The target is a putative pre-16S rRNA nuclease from unclassified Ignavibacteriota.

Target sequence: MSKYKYKRIVCFDYGLKRIGFAVSDELHITVRPHRLFDATSKSLFDDILEELKLQNAGLIVIGQPIRYDGQSSEVLEAIENFREKLSAITKIDVTLYDENFSSKEAMSMMLANGKKKKDRRKKGNLDMTAAAVILRNFINENE

Starting minibinder sequence: MSEKEKKKLEELKEKFNKTVEEIEDILQEIRDKGKANEEVDDIALFLKSVKKLAKKEENPEKIKIYIKKALAILEFFEKILNQ

Folding the sequences together gives this model.
Amino acid sequence: MSKYKYKRIVCFDYGLKRIGFAVSDELHITVRPHRLFDATSKSLFDDILEELKLQNAGLIVIGQPIRYDGQSSEVLEAIENFREKLSAITKIDVTLYDENFSSKEAMSMMLANGKKKKDRRKKGNLDMTAAAVILRNFINENE
Amino acid sequence: MSEKEKKKLEELKEKFNKTVEEIEDILQEIRDKGKANEEVDDIALFLKSVKKLAKKEENPEKIKIYIKKALAILEFFEKILNQ
């Protein structure tokens, strides 16, 4: 991780409609759910590029669901296409990370961050928090 | 735990506490100069959590990890203060 010192690690939780996005601090100590992207937006990649510059991102993590989790080949193919596009349009390292977590893990992180019960149930917050869980796990495994 | 092991654990905890005090002093200066941001506040909250954990910790290797993280935070906050 020293290669990325003082550059943030960012994480995408890709979905066909919504993409959750989470960021680390520059020391890779904390993670925060940050925003959603509309996966169907015509400006999707322009919006992503702008955000990556704002965050001074040095590493992009993309969550990849484990195949036996019932994920369709459509979603898995879309994730690979997303990875390929990001690699092509950025100079930022991109890696896939095999995720094995549930909505309970996302809920636990939201509780730890002090989010209210109403906010924890909102679909957008769960998607952003899922990206943060993925990023937290990636950082812990690569410490 | 042997007396030697207890003494080493206390020395590590003292080093951690002194490092945290330095961070807290710099953090106050960062805030006084209006240089704090959301990331600084997240790291400060993390540090507060680790401070609680360190009080109860009996494994010196975990305290060494906390010291390493605290030293990294200190370096980073010094960088922010000097920008």

All structures and effects described here are computed, not measured, and may not reflect real binding.

Problem: Describe the change in predicted affinity resulting from E38Q.

Solution: Predicted affinity rises. Glu38, in the binder's second helix, packs against the target's Arg32 and forms a salt bridge with it. Gln38 keeps only the packing. The contacts do not explain the gain, though it may help to remove a charge beside the binder's acidic Glu39 and Asp42. This mutant becomes the working design.

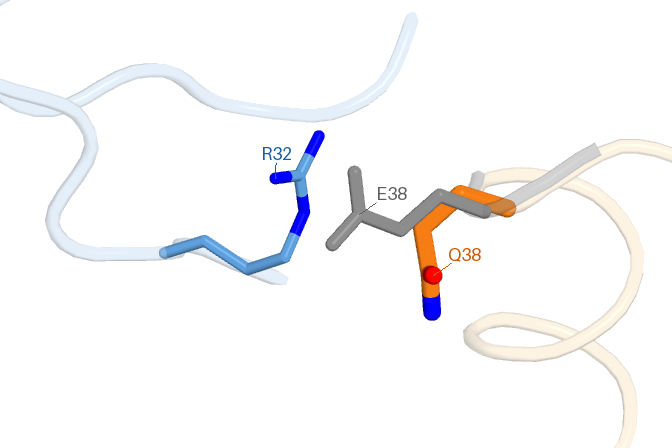
E38Q beside target Arg32, with the old side chain in gray, the new one in orange and the target in blue. These views use one predicted model apiece and draw its polar contacts as dashes; the discussion ignores those that don't recur across predictions.

Problem: Is the I26V mutant predicted to bind worse than the working design?

Solution: No, it is about equivalent. Neither isoleucine nor the smaller valine makes lasting target contact from this spot in the binder's first helix. Ile26 stays.

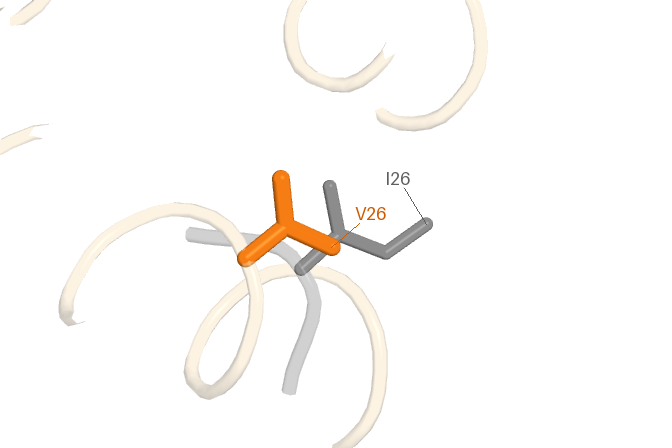
I26V, with no target residue near enough to draw.

Problem: Relative to the working design, is V50T a tighter or a looser binder in the model?

Solution: Tighter. Threonine resembles valine in shape but adds a hydroxyl, and neither steadily touches the target from this site in the second helix. The benefit may be indirect, since the binder's Ile73 now also packs against target Leu27. V50T is carried forward.

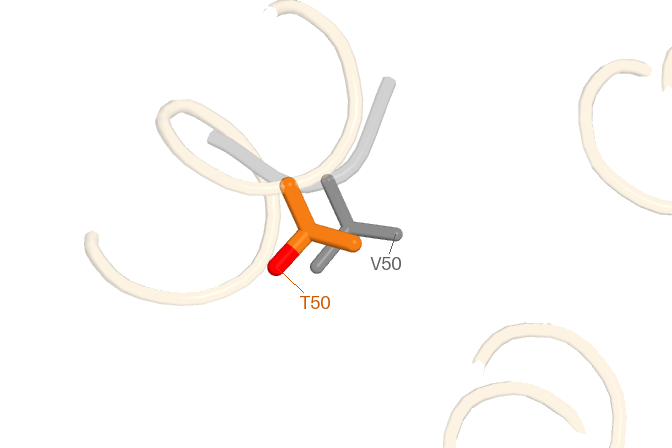
V50T, with no target residue within drawing range.

Problem: Is I30V+E39G+F46Y worth pursuing for binding?

Solution: Yes, it is predicted to bind better. Binder position 30 makes no steady target contact before or after, and Tyr46 rests on target Ile29 as Phe46 did. Glu39 had a salt bridge to target Arg8, packing on Asp25 and a hydrogen bond to the Glu26 backbone, but lay near Glu26's negative charge. Gly39 only grazes these residues.

Meanwhile, the binder's Asn37 gains a hydrogen bond to target Glu26, Ile43 gains packing on Leu27, and Lys79 settles against Tyr6. No single mutation can take the credit, and all three enter the working design.

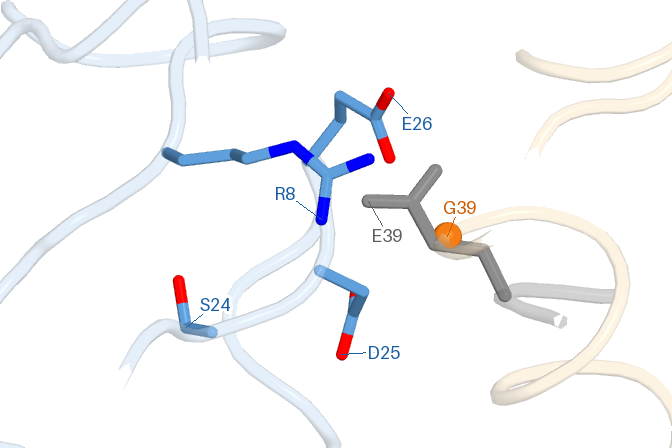
E39G near target Arg8, Ser24, Asp25 and Glu26.

Problem: Is V40I+E75P+F76Y expected to be harmful or helpful?

Solution: Neither, apparently. In the binder's third helix, Pro75 gives up Glu75's salt bridge to target Lys5 and merely brushes Tyr6. Tyr76 keeps Phe76's packing on target Tyr6, Glu26 and Leu27 and adds a hydrogen bond to Glu26. That target residue loses its bond to binder Asn37 and its faint contact with position 40. Gains and losses may cancel, and the working design is unchanged.

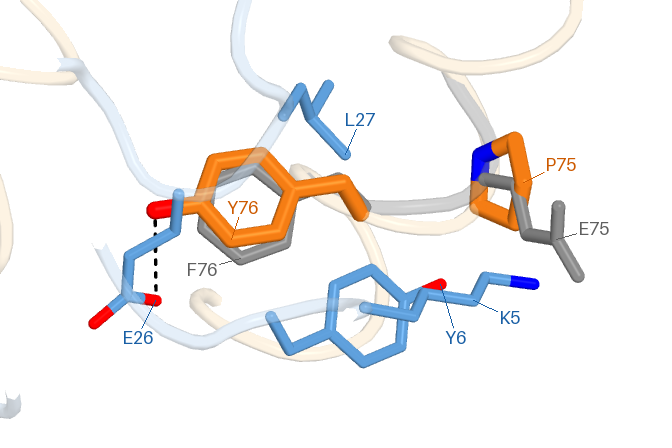
F76Y and E75P with target Lys5, Tyr6, Glu26 and Leu27.

Problem: How does predicted affinity respond to L53K?

Solution: It holds steady. This position in the binder's second helix has no lasting target contact either way, which may be why a new charge matters so little. Leu53 stays.

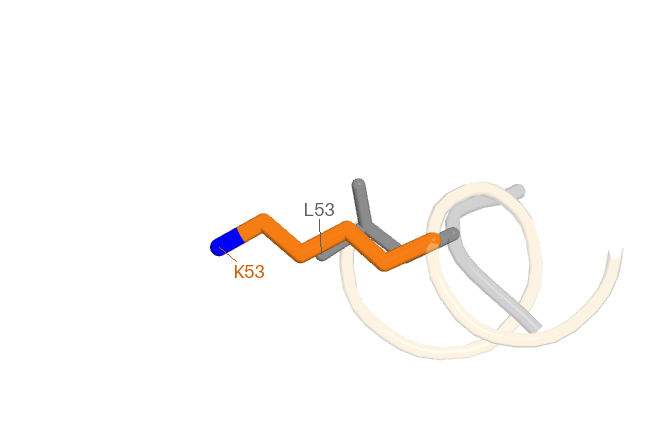
L53K, with no target residue close enough to show.

Problem: Is the I43A mutant worse at binding than the working design?

Solution: Yes, it is predicted to be far worse. Ile43, in the binder's second helix, packs against target Asp25 and Leu27. With alanine the model finds no reliable placement for the binder, suggesting that a lone methyl group cannot fill this space. Ile43 stays.

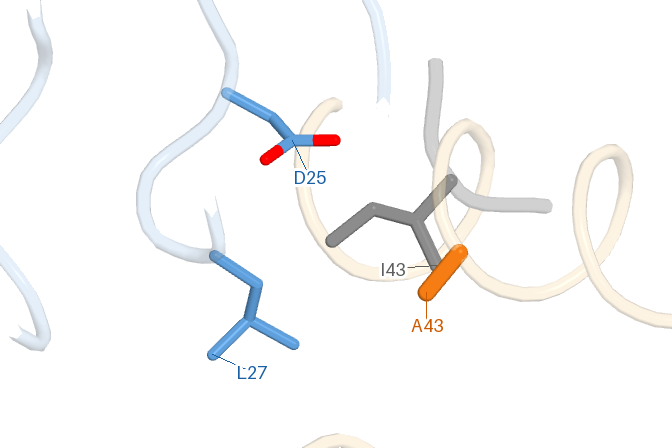
I43A beside target Asp25 and Leu27.

Problem: Should I43Y+E75M+K79V bind more tightly or more loosely than the working design?

Solution: Much more loosely, by prediction. Tyr43 keeps isoleucine's partners, hydrogen bonds to target Asp25 and reaches Ile29 and Thr30. But Met75 and Val79 lose their predecessors' contacts with target Lys5 and Tyr6, and the binder shifts.

Its Asn37, Gln38 and Ile73 let go of target Glu26, Arg32 and Leu27, respectively, while its Lys69 meets Ile29 and nears the like charge of Arg136. The ring may force the shift, but the three effects cannot be separated. None is kept.

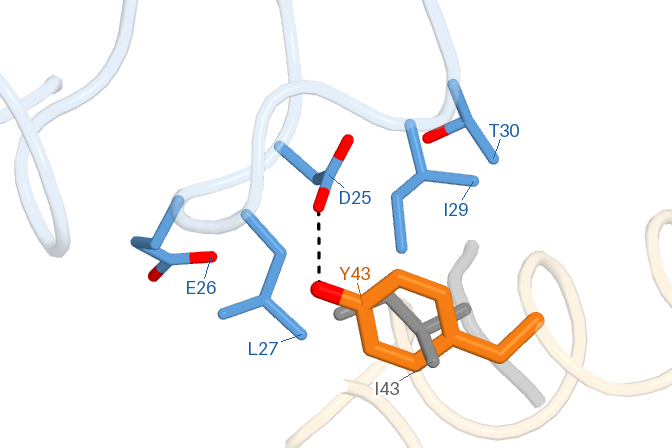
I43Y among target Asp25, Glu26, Leu27, Ile29 and Thr30.

Problem: Is G39D worth pursuing for binding?

Solution: Not for binding; predicted affinity is about unchanged. Where glycine hardly touched, the binder's Asp39 forms salt bridges to target Arg8 and Arg32, packs on Asp25 and hydrogen bonds to the Glu26 backbone. However, it sits near Glu26's charge, and binder Asn37 and Ile43 lose their contacts with Glu26 and Leu27. The trade seems even, and Gly39 stays.

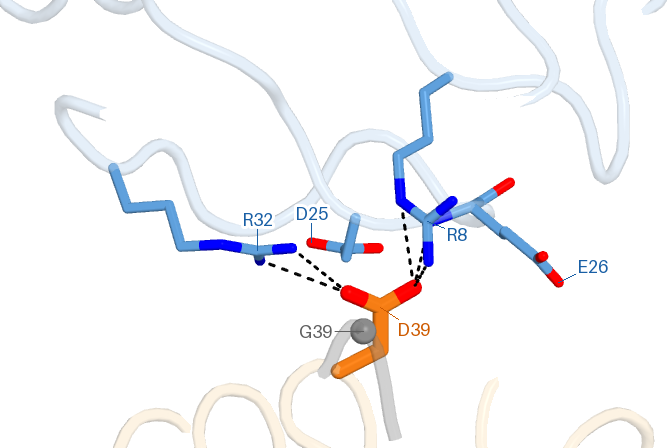
G39D with target Arg8, Asp25, Glu26 and Arg32.

Problem: Does the model find I73Y harmful or helpful?

Solution: Very harmful, apparently. Ile73, in the binder's third helix, packs on the hydrophobic target pair Leu27 and Ile29. Tyrosine keeps both and adds packing and a hydrogen bond with Asp25.

Binder Tyr46 and Lys69 pick up target Thr30 and Ile29, but Asn37 loses Glu26, Asp42 loses Thr30, and Ile43 loses Leu27. The larger ring probably disturbs its neighbours' fit. Ile73 stays.

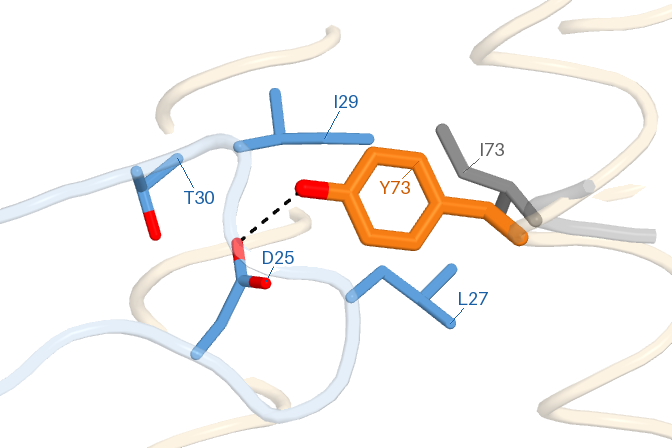
I73Y against target Asp25, Leu27, Ile29 and Thr30.

Problem: Describe the change in predicted affinity resulting from D42H.

Solution: It falls sharply. Asp42, in the binder's second helix, packs on target Thr30 and forms a salt bridge with Arg32. Histidine packs on Arg32 and hydrogen bonds to it, but the salt bridge and Thr30 contact go, as does binder Gln38's packing on Arg32. A hydrogen bond seems a poor substitute for the charge pair, and Asp42 stays.

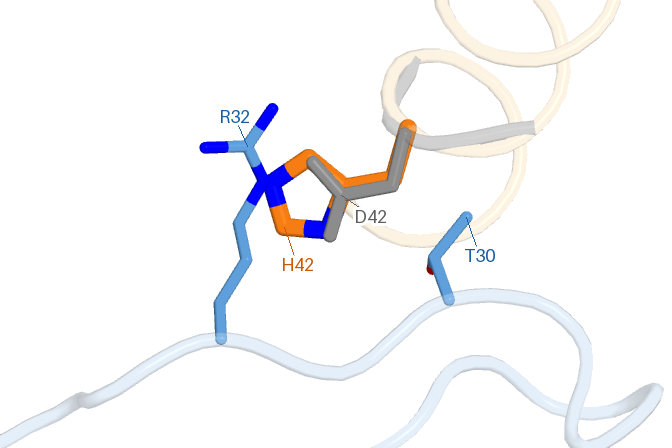
D42H beside target Thr30 and Arg32.

Problem: Is the I73F mutant expected to bind worse than the working design?

Solution: Yes, far worse. The binder has no trustworthy modelled position once phenylalanine replaces the isoleucine facing target Leu27 and Ile29. Together with the tyrosine result, this suggests that the site needs a compact shape as well as hydrophobicity. The mutation is dropped.

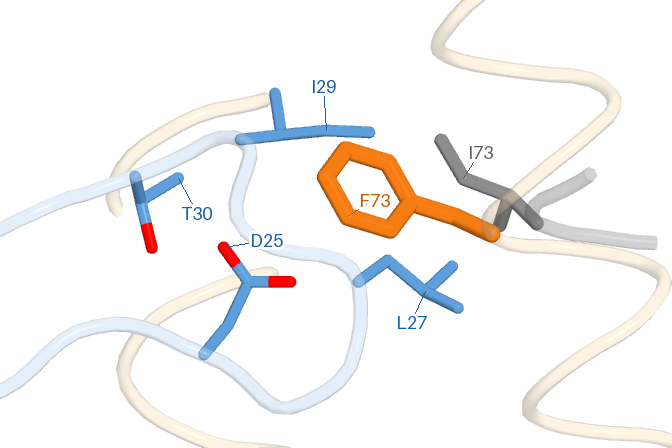
I73F near target Asp25, Leu27, Ile29 and Thr30.

Problem: Relative to the working design, is N37H+I73K+K79A predicted to be tighter or looser?

Solution: Far looser. The mutations replace the binder's loop residue that bonds to target Glu26, its contact with Leu27 and Ile29, and one of its contacts with Tyr6. The model cannot place the resulting binder with confidence. A charged lysine against hydrophobic residues is a plausible cause, but this mutant does not isolate it. None of the three is kept.

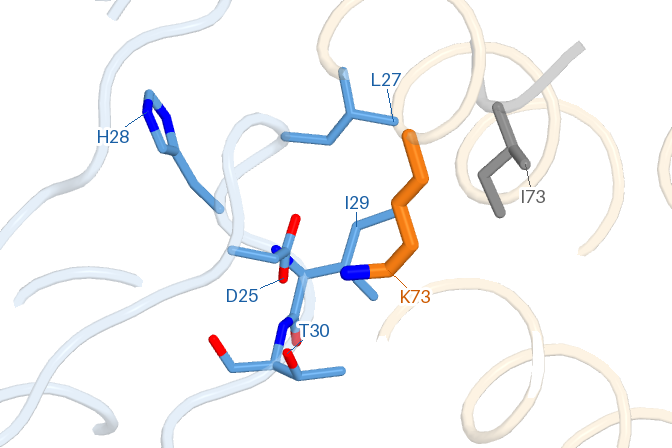
I73K, with the mutant laid onto the earlier design's pose, near target Asp25, Leu27, His28, Ile29 and Thr30.

Problem: Is Y46L worth pursuing for binding?

Solution: No, it is predicted to bind much worse. Leucine keeps tyrosine's packing on target Ile29 and adds Thr30, and binder Ile43 also reaches Ile29. These contacts do not explain the drop. Since phenylalanine and tyrosine both serve at this site in the second helix, a broad aromatic face may be what matters. Tyr46 stays.

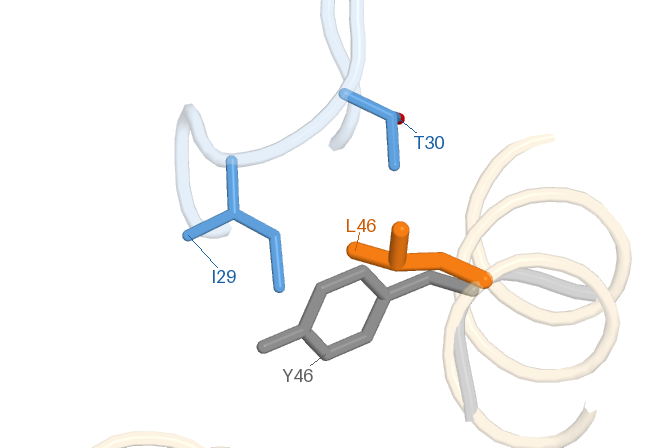
Y46L, with the old binder laid onto the new pose, beside target Ile29 and Thr30.

Problem: Is D42Y harmful or helpful to predicted binding?

Solution: Strongly harmful, apparently. Tyrosine packs on target Thr30 and Arg32 but cannot form aspartate's salt bridge, and binder Gln38 again loses Arg32. Packing does not seem to make up for the missing charge, so the mutation is set aside.

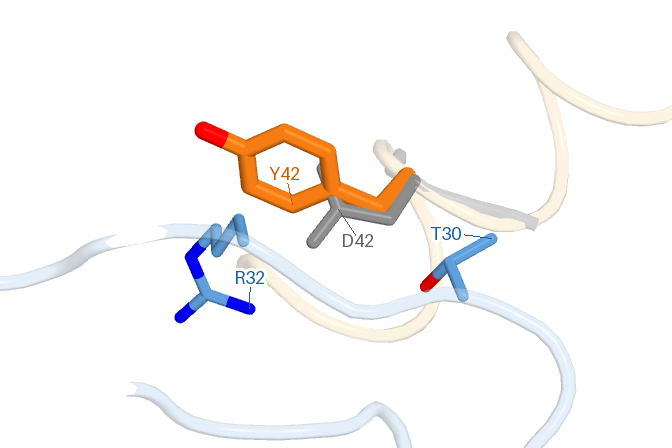
D42Y next to target Thr30 and Arg32.

Problem: What happens to predicted affinity with D42T?

Solution: It drops steeply. Threonine keeps the packing on target Thr30 but loses Arg32. Binder Lys69 gains target Ile29, while Asn37 and Gln38 lose Glu26 and Arg32. Because a small side chain fares poorly too, lost charge is a likelier common cause than bulk. Asp42 stays.

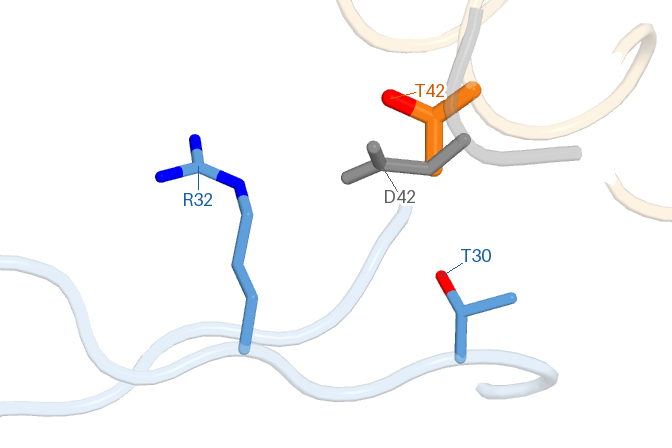
D42T with target Thr30 and Arg32.

Problem: Is the D42F+I43P+F76W mutant a worse binder than the working design?

Solution: Yes, far worse in the model. Phe42 packs on target Thr30 and Arg32 without a salt bridge. Pro43 keeps Asp25, loses Leu27 and may distort the binder's helix. Trp76 keeps all three of Phe76's partners.

Binder Lys69 gains target Ile29 and Glu75 hydrogen bonds to Tyr6, while Asn37 and Gln38 lose their contacts. The other results at position 42 suggest that losing aspartate could suffice, so tryptophan cannot be judged. None is kept.

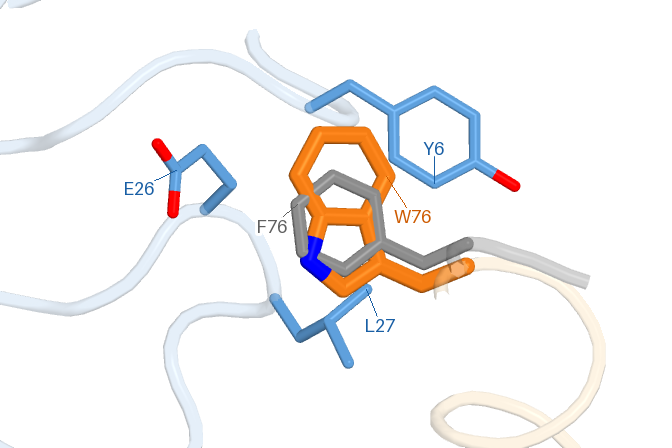
F76W against target Tyr6, Glu26 and Leu27.

Problem: Relative to the working design, is G39Y a tighter or a looser binder?

Solution: It is predicted to be much looser. Unlike glycine, tyrosine packs widely, on target Arg8, Val23, Ser24, Asp25 and Arg32, and it hydrogen bonds to Gln55. Yet binder Gln38, Ile43 and Glu75 lose Arg32, Leu27 and Lys5, respectively. With glycine and aspartate both tolerated, the ring is probably too large to let the binder seat properly. Gly39 stays.

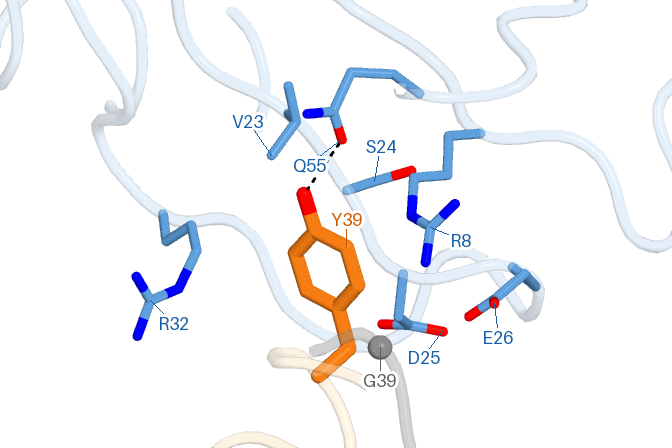
G39Y among target Arg8, Val23, Ser24, Asp25, Glu26, Arg32 and Gln55.

The best design overall is I30V+E38Q+E39G+F46Y+V50T, which has a confidently modelled interface and is predicted to bind far better than the start.

Final sequence: MSEKEKKKLEELKEKFNKTVEEIEDILQEVRDKGKANQGVDDIALYLKSTKKLAKKEENPEKIKIYIKKALAILEFFEKILNQ

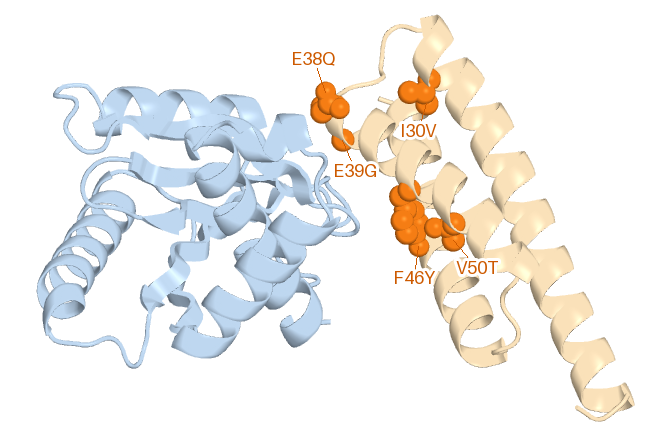
The final complex, with the target in pale blue, the binder in pale orange and side chains that differ from the start as orange spheres.

The predictions favor a binder whose second and third helices fit closely against the target's loop from Asp25 to Thr30. They prefer isoleucine at binder positions 43 and 73, together covering target Asp25, Leu27 and Ile29, and an aromatic ring at 46, also on Ile29. At the target's Arg32, they favor the negative charge of Asp42 beside a neutral Gln38. Binder position 39 does well with glycine or aspartate, and Thr50 seems to help indirectly.

The binder's Phe76 covers target Tyr6, Glu26 and Leu27, with further contacts from Asn37 to Glu26, Lys69 to Glu143, Glu75 to Lys5 and Lys79 to Tyr6. None of these binder residues is changed alone, so their individual value is uncertain.

The predictions argue against removing the charge at binder position 42, shrinking 43, replacing the ring at 46 with leucine, or putting rings at 39 or 73. Extra contacts at one position bring no expected benefit here when they cost the neighbours theirs.